# Designing an antibody Fv against Perlucin-like from Branchiostoma

Target: MQTVSAATCPDGYMKYREVCYKAFDTYKTFSESAEICRSDGGTLAMPRDAGINAFLYSLTTTLGSNDDFWFGLHDQRQEGKWTWMDDTALGTGNYTAWAADQPNSYKGEEDCALLHTGWYDYPCQEKEGFFCQVIP

Starting Fv, with each chain numbered sequentially: VH: QVQLQQSGAELVRAGSSVKMSCKASGYTFTDHIMNWVKQRPGQGLEWIGYIFPKNDKTSYNEKFKGKTTLTVDRSSSTAYMQLRSLTSEDAAVYFCARYALEEVDGEVVPSYSWGQGTTLTVSS VL: DIQMTQTTSSLSASLGDRVTISCRASQDIMILLNWYQQKPDGTVKLLIYYADTLSSGVPSRFSGSGSGTDYSLTISNLEHEDIATYFCQQEGPHTLTFGGGTKLEIK

A model of the two together, with the target as the first chain:
């Protein structure tokens, strides 16, 4: 083992609670975003609590192109059954930050979650910014 | 150490303009948002707007859009706020405040650093 | 825009007391809530971010809580140095809004 004192985040990633996060101010579909995160050695970010959610929002403060950012929650396998990128279900009683009247069964069966101020469901083919996470 | 050194007190005639400064040191000026905040005597804090020095992006409180212009000089690491058409309502202390995500004990956290304030007095 | 309300404008308490200062947002702010201390000399310091997390160097007798629209700052074991005005502040999409402040005096 090398004498490294602490694991560091990949370039452009910021560490919060032992996980590295990055906001991408680009225009990508949900699946394109997921692949970019995978190429960085991670996944779309999974804000499982209010603190992580607030930190992700904070990352967008200096960004200018997007108001909407994909994160790693979707119901593509079964409409209305929201699942994280690690295939765990969003269970009753788990943290959520859905905006008023969300999720609203807006259109198609295959929706994905994005962060605006709260969580919204959008068609996964829309192009938005996104968040990645990497475990160092 | 982050320091925000604001320009000295101003006494300015109603109807004219004033430009005050906030000189930053101890960090990379272009990487962080600079906010401006107004405080009238005995009153609370009121957000005016911010500027991002990297690209001059601004956001203004709607109340201040016709009153205020925020600019930067990247070569001197200095932010400026200009107030125009001064009235007695503009007499206040004005603060600059830098927002950053900074590393503390291996974790990145939000941080605000405040200047000492500039007092503006408006004469008739 | 989001409005932040601190209904108590001033508060008087004794050394060693525990006080709670309330802050209400006009809509859900998802814990994007800061607390600031402004000393009598005008200096301003961040105390708490993300509603409940202490900023570096802030004594543990300060604590924050809340979610949704309702937030509070609690100061335990009041000391003379706690004489100040306390402001809540939300971070919205490219906007900031402060509460009206609560002035704390120690008697």
């Amino acid at each position: 083992m090398q004498t490294v004192s602490a694991a560091t985040c990949p370039d452009g990633y910021m560490k919060y609670r032992e996980v590295c996060y990055k906001a991408f101010d680009t225009y990508k579909t949900f699946s394109e975003s997921a692949e970019i995160c995978r190429s960085d050695g991670g996944t779309l970010a999974m804000p499982r609590d209010a603190g992580i959610n607030a930190f992700l929002y904070s990352l967008t403060t200096t960004l200018g192109s997007n108001d909407d950012f994909w994160f790693g929650l979707h119901d593509q396998r079964q409409e209305g059954k929201w699942t994280w990128m690690d295939d765990t279900a969003l269970g009753t009683g788990n943290y959520t930050a859905w905006a008023a009247d969300q999720p609203n069964s807006y259109k198609g069966e295959e929706d994905c979650a994005l962060l605006h101020t709260g969580w919204y469901d959008y068609p996964c083919q829309e192009k938005e910014g996104f968040f990645c996470q990497v475990i160092p | 150490q982050v320091q925000l050194q604001q320009s000295g007190a101003e006494l300015v005639r109603a109807g004219s303009s004033v430009k005050m400064s906030c000189k930053a040191s101890g960090y990379t000026f272009t990487d962080h948002i600079m906010n401006w905040v107004k405080q009238r005597p005995g009153q609370g804090l009121e957000w005016i707007g911010y500027i991002f020095p990297k690209n001059d992006k601004t956001s203004y409180n709607e109340k201040f859009k016709g009153k205020t212009t925020l600019t930067v000089d990247r070569s001197s690491s200095t932010a400026y706020m200009q107030l125009r058409s001064l009235t007695s309502e503009d007499a206040a202390v004005y603060f600059c405040a830098r927002y950053a995500l900074e590393e503390v004990d291996g974790e990145v956290v939000p941080s605000y650093s405040w200047g000492q304030g500039t007092t503006l007095t408006v004469s008739s | 825009d989001i409005q932040m309300t601190q209904t108590t404008s001033s508060l008087s308490a004794s050394l060693g007391d525990r006080v709670t200062i309330s802050c209400r947002a006009s809509q859900d702010i998802m814990i994007l809530l800061n607390w600031y201390q402004q000393k009598p000399d005008g200096t301003v310091k961040l105390l708490i971010y993300y509603a409940d997390t202490l900023s570096s160097g802030v004594p543990s007798r300060f604590s924050g809580s809340g979610s949704g629209t309702d937030y509070s700052l609690t100061i335990s074991n009041l000391e003379h140095e706690d004489i100040a005005t306390y402001f809540c502040q939300q971070e919205g999409p490219h906007t900031l809004t402060f509460g009206g402040g609560t002035k704390l005096e120690i008697k």

All structures and binding effects here are model predictions, and experiments might show something different.

## The light-chain loops

If you tried light-chain P93G, what would you anticipate for binding?

Result: A predicted improvement, making this the working design. Like proline, glycine only grazes target Tyr57 and Thr117. Elsewhere, heavy-chain Tyr50 gains a hydrogen bond to the target's Thr61 backbone, and light-chain Met30 meets target Tyr57. A more flexible loop may let the Fv settle better.

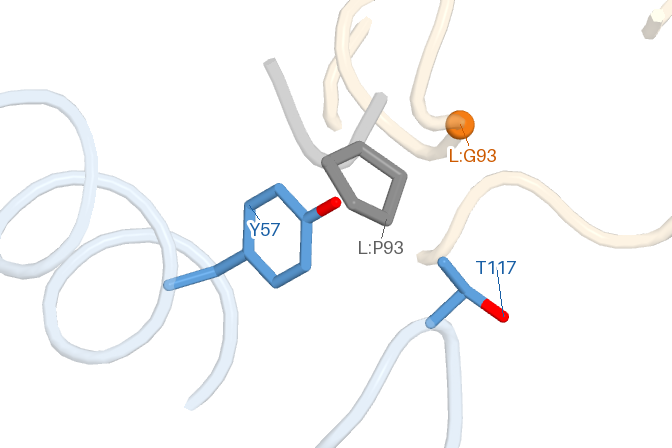
Light-chain P93G near target Tyr57 and Thr117, with the old binder laid onto the new pose, the old side chain gray, the new orange and target residues blue. Here and below, any dashes link polar atoms that lie close in one sampled model; only those that persist from model to model count as bonds in the text.

Is predicted binding enhanced by light-chain Y50W?

Result: No, it is greatly diminished, with no reliable pose. The tyrosine rests against target Tyr16, Ala54 and Phe55 and hydrogen-bonds to Ser58. Tryptophan lacks that hydroxyl and is probably too bulky.

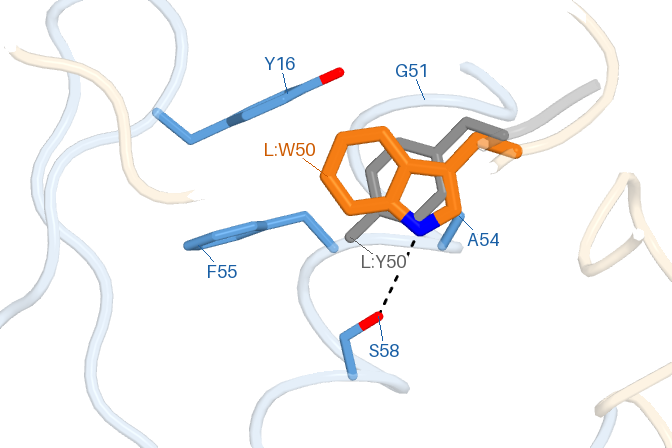
Light-chain Y50W with target Tyr16, Ala54, Phe55 and Ser58.

## The heavy-chain loops and their light-chain neighbors

If heavy-chain K57H and L101D were made, would predicted binding suffer?

Result: Yes, severely, and the model cannot place the Fv convincingly. In the working design, heavy-chain Lys57 lies against target Gly64, and Leu101 against target Met14, Ser58 and Leu59. A charge in that largely hydrophobic patch could be costly, though either change may be responsible.

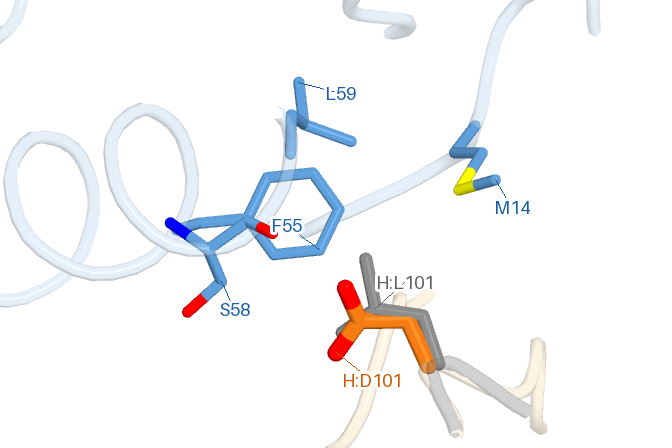
Heavy-chain L101D, laid onto the earlier pose, near target Met14, Ser58 and Leu59.

What would you expect from heavy-chain Y99Q with G106E?

Result: Essentially no predicted change, so the working design stays. Glutamine keeps little of the tyrosine's contact with target Thr61, and glutamate, like glycine, only brushes target Lys15. Heavy-chain Tyr50 also loses its hydrogen bond. These contacts seem dispensable here, unless the two changes offset each other.

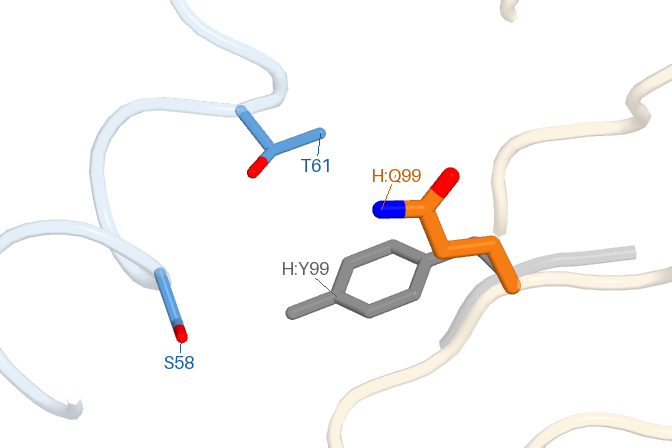
Heavy-chain Y99Q beside target Ser58 and Thr61.

Does heavy-chain L101I with light-chain I31Y enhance predicted binding?

Result: No, it falls sharply, leaving no dependable pose. Isoleucine branches closer to the backbone than leucine and may fit target Met14 and Leu59 poorly. Tyrosine may crowd target Ala50 and Ala54, where light-chain Ile31 sits. Their effects cannot be separated.

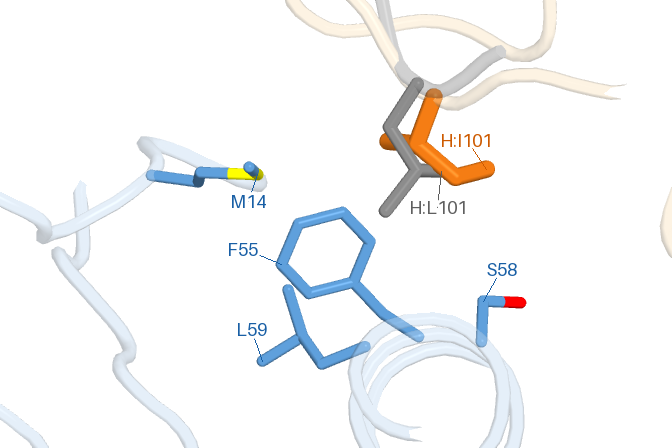
Heavy-chain L101I, laid onto the earlier pose, near target Met14, Ser58 and Leu59.

Would predicted binding suffer with heavy-chain I33Y and light-chain I31V?

Result: Yes, badly, and again no pose is trustworthy. Tyrosine adds bulk where heavy-chain Ile33 meets target Thr61, while valine shortens the side chain covering target Ala50 and Ala54. Crowding, a gap or both could be at work.

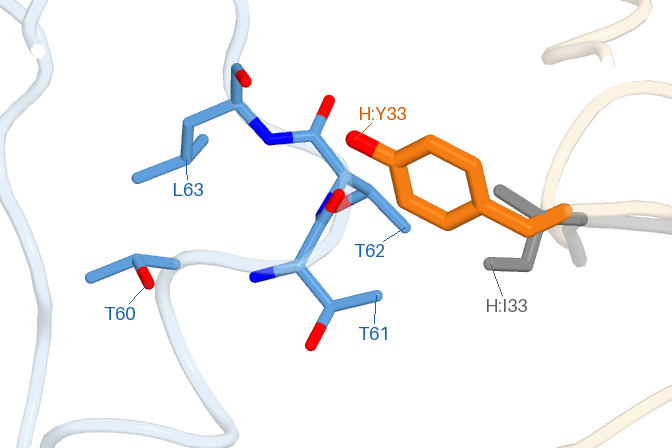
Heavy-chain I33Y, laid onto the earlier pose, near target Thr61 and Thr62.

## The target's strand, helix and flanking loops

If you tried heavy-chain V108T with light-chain M30R, what would you anticipate?

Result: A predicted improvement, and both changes enter the working design. Threonine keeps valine's packing on target Met14 and Phe55 and its backbone pairing with Lys15, while adding another hydrogen bond to that backbone. Arginine gives up methionine's contacts with target Tyr57, Ala97 and Gly118, but stays against Thr117 and bonds to its backbone.

Heavy-chain Ile33 leaves target Thr61, and heavy-chain Glu107 loses both a backbone bond and a like-charge encounter with target Glu18. The new hydrogen bonds plausibly help, but neither change can be credited alone.

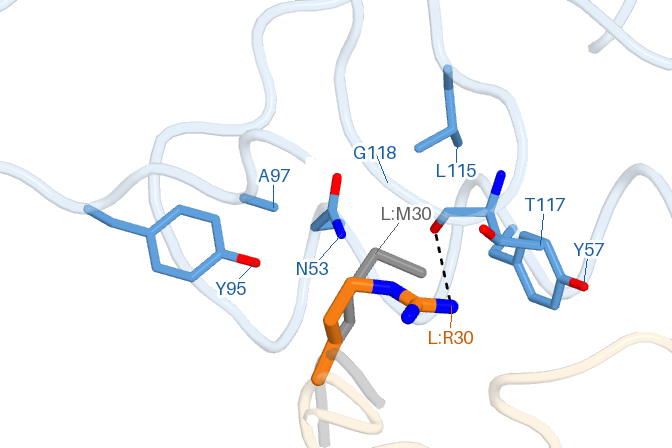
Light-chain M30R among target Tyr57, Ala97, Thr117 and Gly118.

Is predicted binding enhanced by light-chain I31G?

Result: No, it is much diminished, and the model finds no convincing pose. Glycine has no side chain to cover target Ala50 and Ala54. Since larger and smaller replacements both appear in designs that lose their pose, this spot may need isoleucine's particular shape.

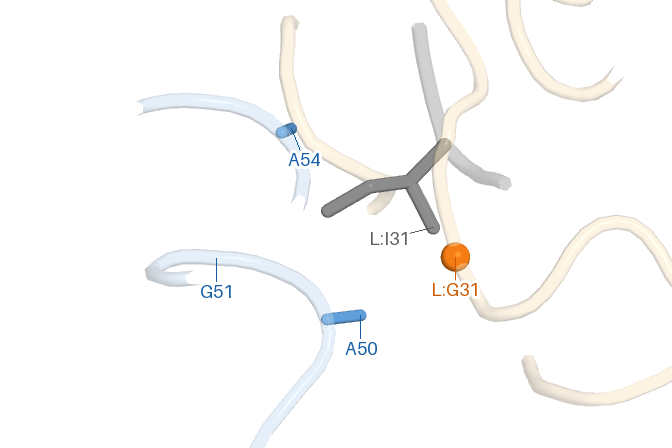
Light-chain I31G facing target Ala50, Gly51 and Ala54.

If heavy-chain L101Y were made, would predicted binding suffer?

Result: Yes, greatly. Tyrosine touches and hydrogen-bonds to target Ser58 but abandons Met14 and Leu59. Heavy-chain Tyr50, Phe52 and Tyr99 lose contacts with target Thr61 and Thr62, despite gains elsewhere at target Gly64 and Tyr57. The added bonds apparently cannot replace leucine's close hydrophobic fit.

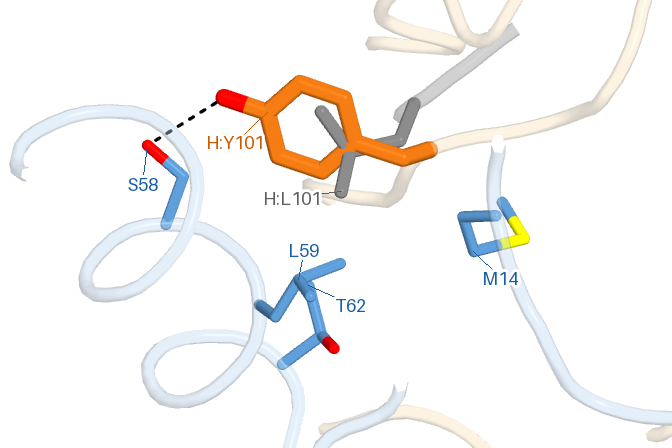
Heavy-chain L101Y with target Met14, Ser58, Leu59 and Thr62.

What outcome would you expect from light-chain L32V?

Result: A predicted decline. Leucine spans target Ala54 and Tyr57, whereas the shorter valine reaches only Ala54. Light-chain Gly93 and His94 gain hydrogen bonds to target Tyr57 and His116, respectively, but these seem not to repay the lost packing.

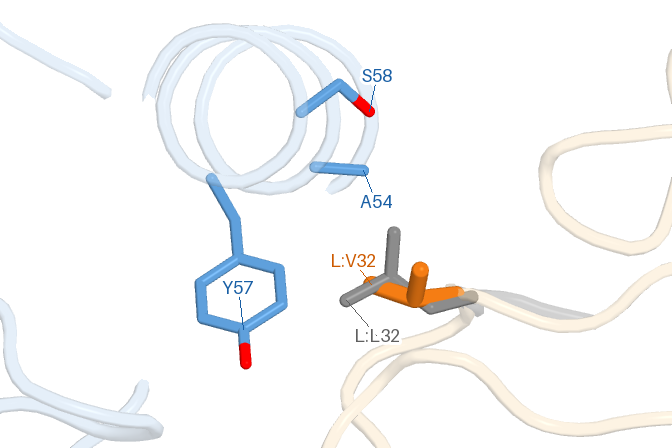
Light-chain L32V beside target Ala54 and Tyr57.

Does pairing heavy-chain F52Q with light-chain L32V enhance predicted binding?

Result: No, it is diminished. Glutamine trades phenylalanine's packing on target Thr62 for a hydrogen bond to the Leu63 backbone, and heavy-chain Tyr50 loses its bond. Valine again misses target Tyr57. Because L32V alone also causes a decline, glutamine offers no rescue but is not clearly harmful.

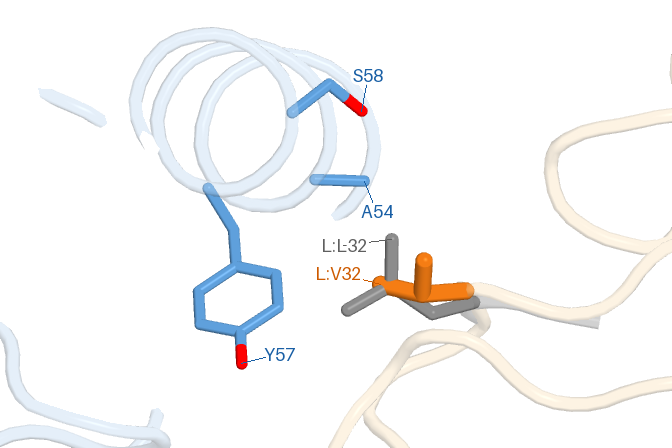
Light-chain L32V with target Ala54, Tyr57 and Ser58.

Would predicted binding suffer from light-chain R30F and G92W?

Result: Yes, it would. Phenylalanine lies against target Ala97 and Gly118 but cannot make arginine's bond to the Thr117 backbone. Tryptophan presses on target Tyr57 and Thr117, which glycine only skims, and light-chain Gly93 gains a bond to that tyrosine. Heavy-chain Ile33 and Lys57 lose their packing on target Thr62 and Gly64. The lost bond or a bulk-driven shift could explain the decline.

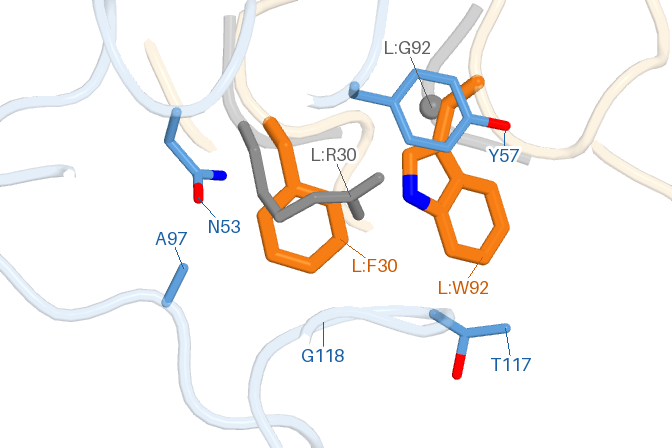
Light-chain R30F and G92W near target Tyr57, Ala97, Thr117 and Gly118.

If you tried heavy-chain T108V with light-chain G93P, what would you anticipate?

Result: A large predicted decline. Valine still touches target Met14 and Phe55, but both hydrogen bonds to Lys15 disappear. Proline now leans on target Tyr57. Heavy-chain Ile33, Tyr50 and Phe52 lose contacts at target Thr61 and Thr62, although heavy-chain Tyr99 gains some there and light-chain Arg30 bonds to the target's Trp98 backbone. This fits the earlier benefit of glycine, without isolating threonine's contribution.

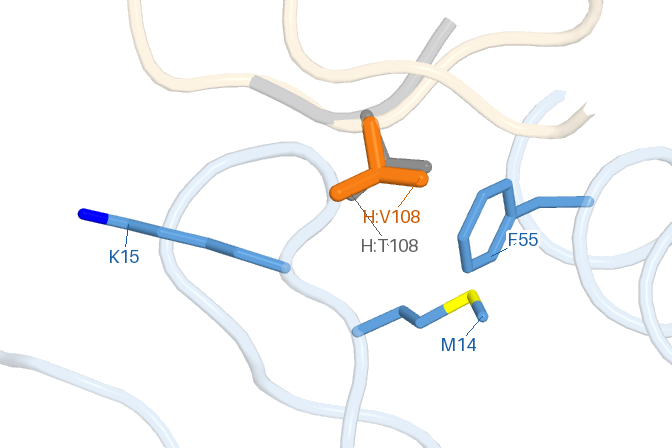
Heavy-chain T108V beside target Met14, Lys15 and Phe55.

Is predicted binding enhanced by light-chain I31L with L32I?

Result: No, it drops steeply, with no credible pose. The swap preserves size and hydrophobicity but moves the branch points of the side chains covering target Ala50, Ala54 and Tyr57. Shape therefore seems to matter, at one position or both.

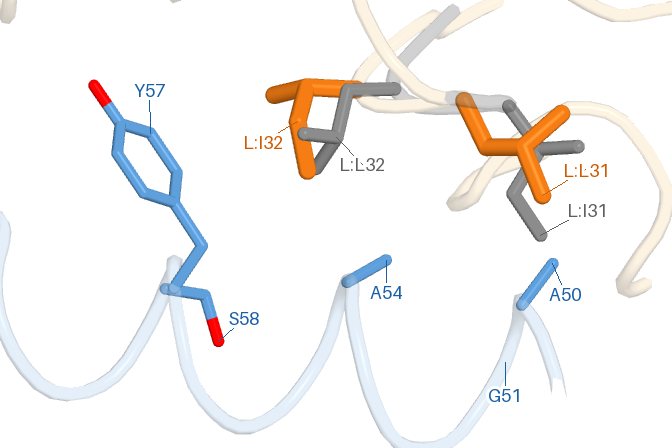
Light-chain I31L and L32I facing target Ala50, Ala54 and Tyr57.

## What this target wants from a binder

The best design carries light-chain P93G and M30R with heavy-chain V108T. It has a confidently modelled interface and is predicted to bind far better than the starting Fv.

Final sequence: VH: QVQLQQSGAELVRAGSSVKMSCKASGYTFTDHIMNWVKQRPGQGLEWIGYIFPKNDKTSYNEKFKGKTTLTVDRSSSTAYMQLRSLTSEDAAVYFCARYALEEVDGETVPSYSWGQGTTLTVSS VL: DIQMTQTTSSLSASLGDRVTISCRASQDIRILLNWYQQKPDGTVKLLIYYADTLSSGVPSRFSGSGSGTDYSLTISNLEHEDIATYFCQQEGGHTLTFGGGTKLEIK

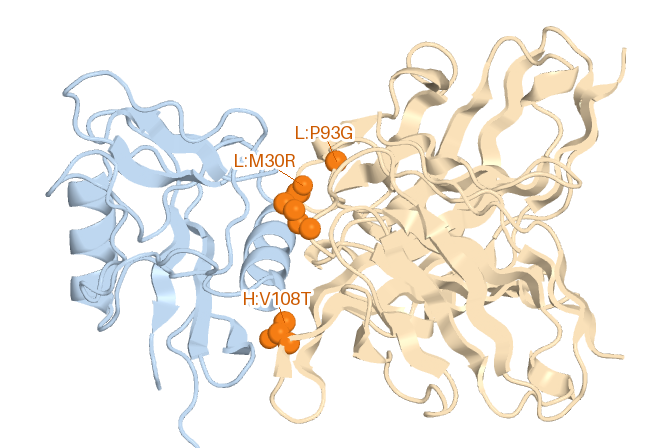
The final complex, with the target pale blue, the binder pale orange and side chains that differ from the start as orange spheres.

The predictions favor closely fitted side chains along the target's helix. Light-chain Ile31 covers target Ala50 and Ala54, and light-chain Leu32 reaches target Tyr57. Light-chain Tyr50 combines aromatic packing with a bond to target Ser58, while heavy-chain Leu101 fits against target Met14 and Leu59.

Around that core, they favor flexible glycine at light-chain 93 and, as a pair, heavy-chain Thr108 and light-chain Arg30, which bond to the target's backbone at Lys15 and Thr117. Heavy-chain positions 99 and 106 appear more tolerant.

The predictions argue against enlarging, trimming or rebranching the core side chains, and against giving up their packing to gain a hydrogen bond.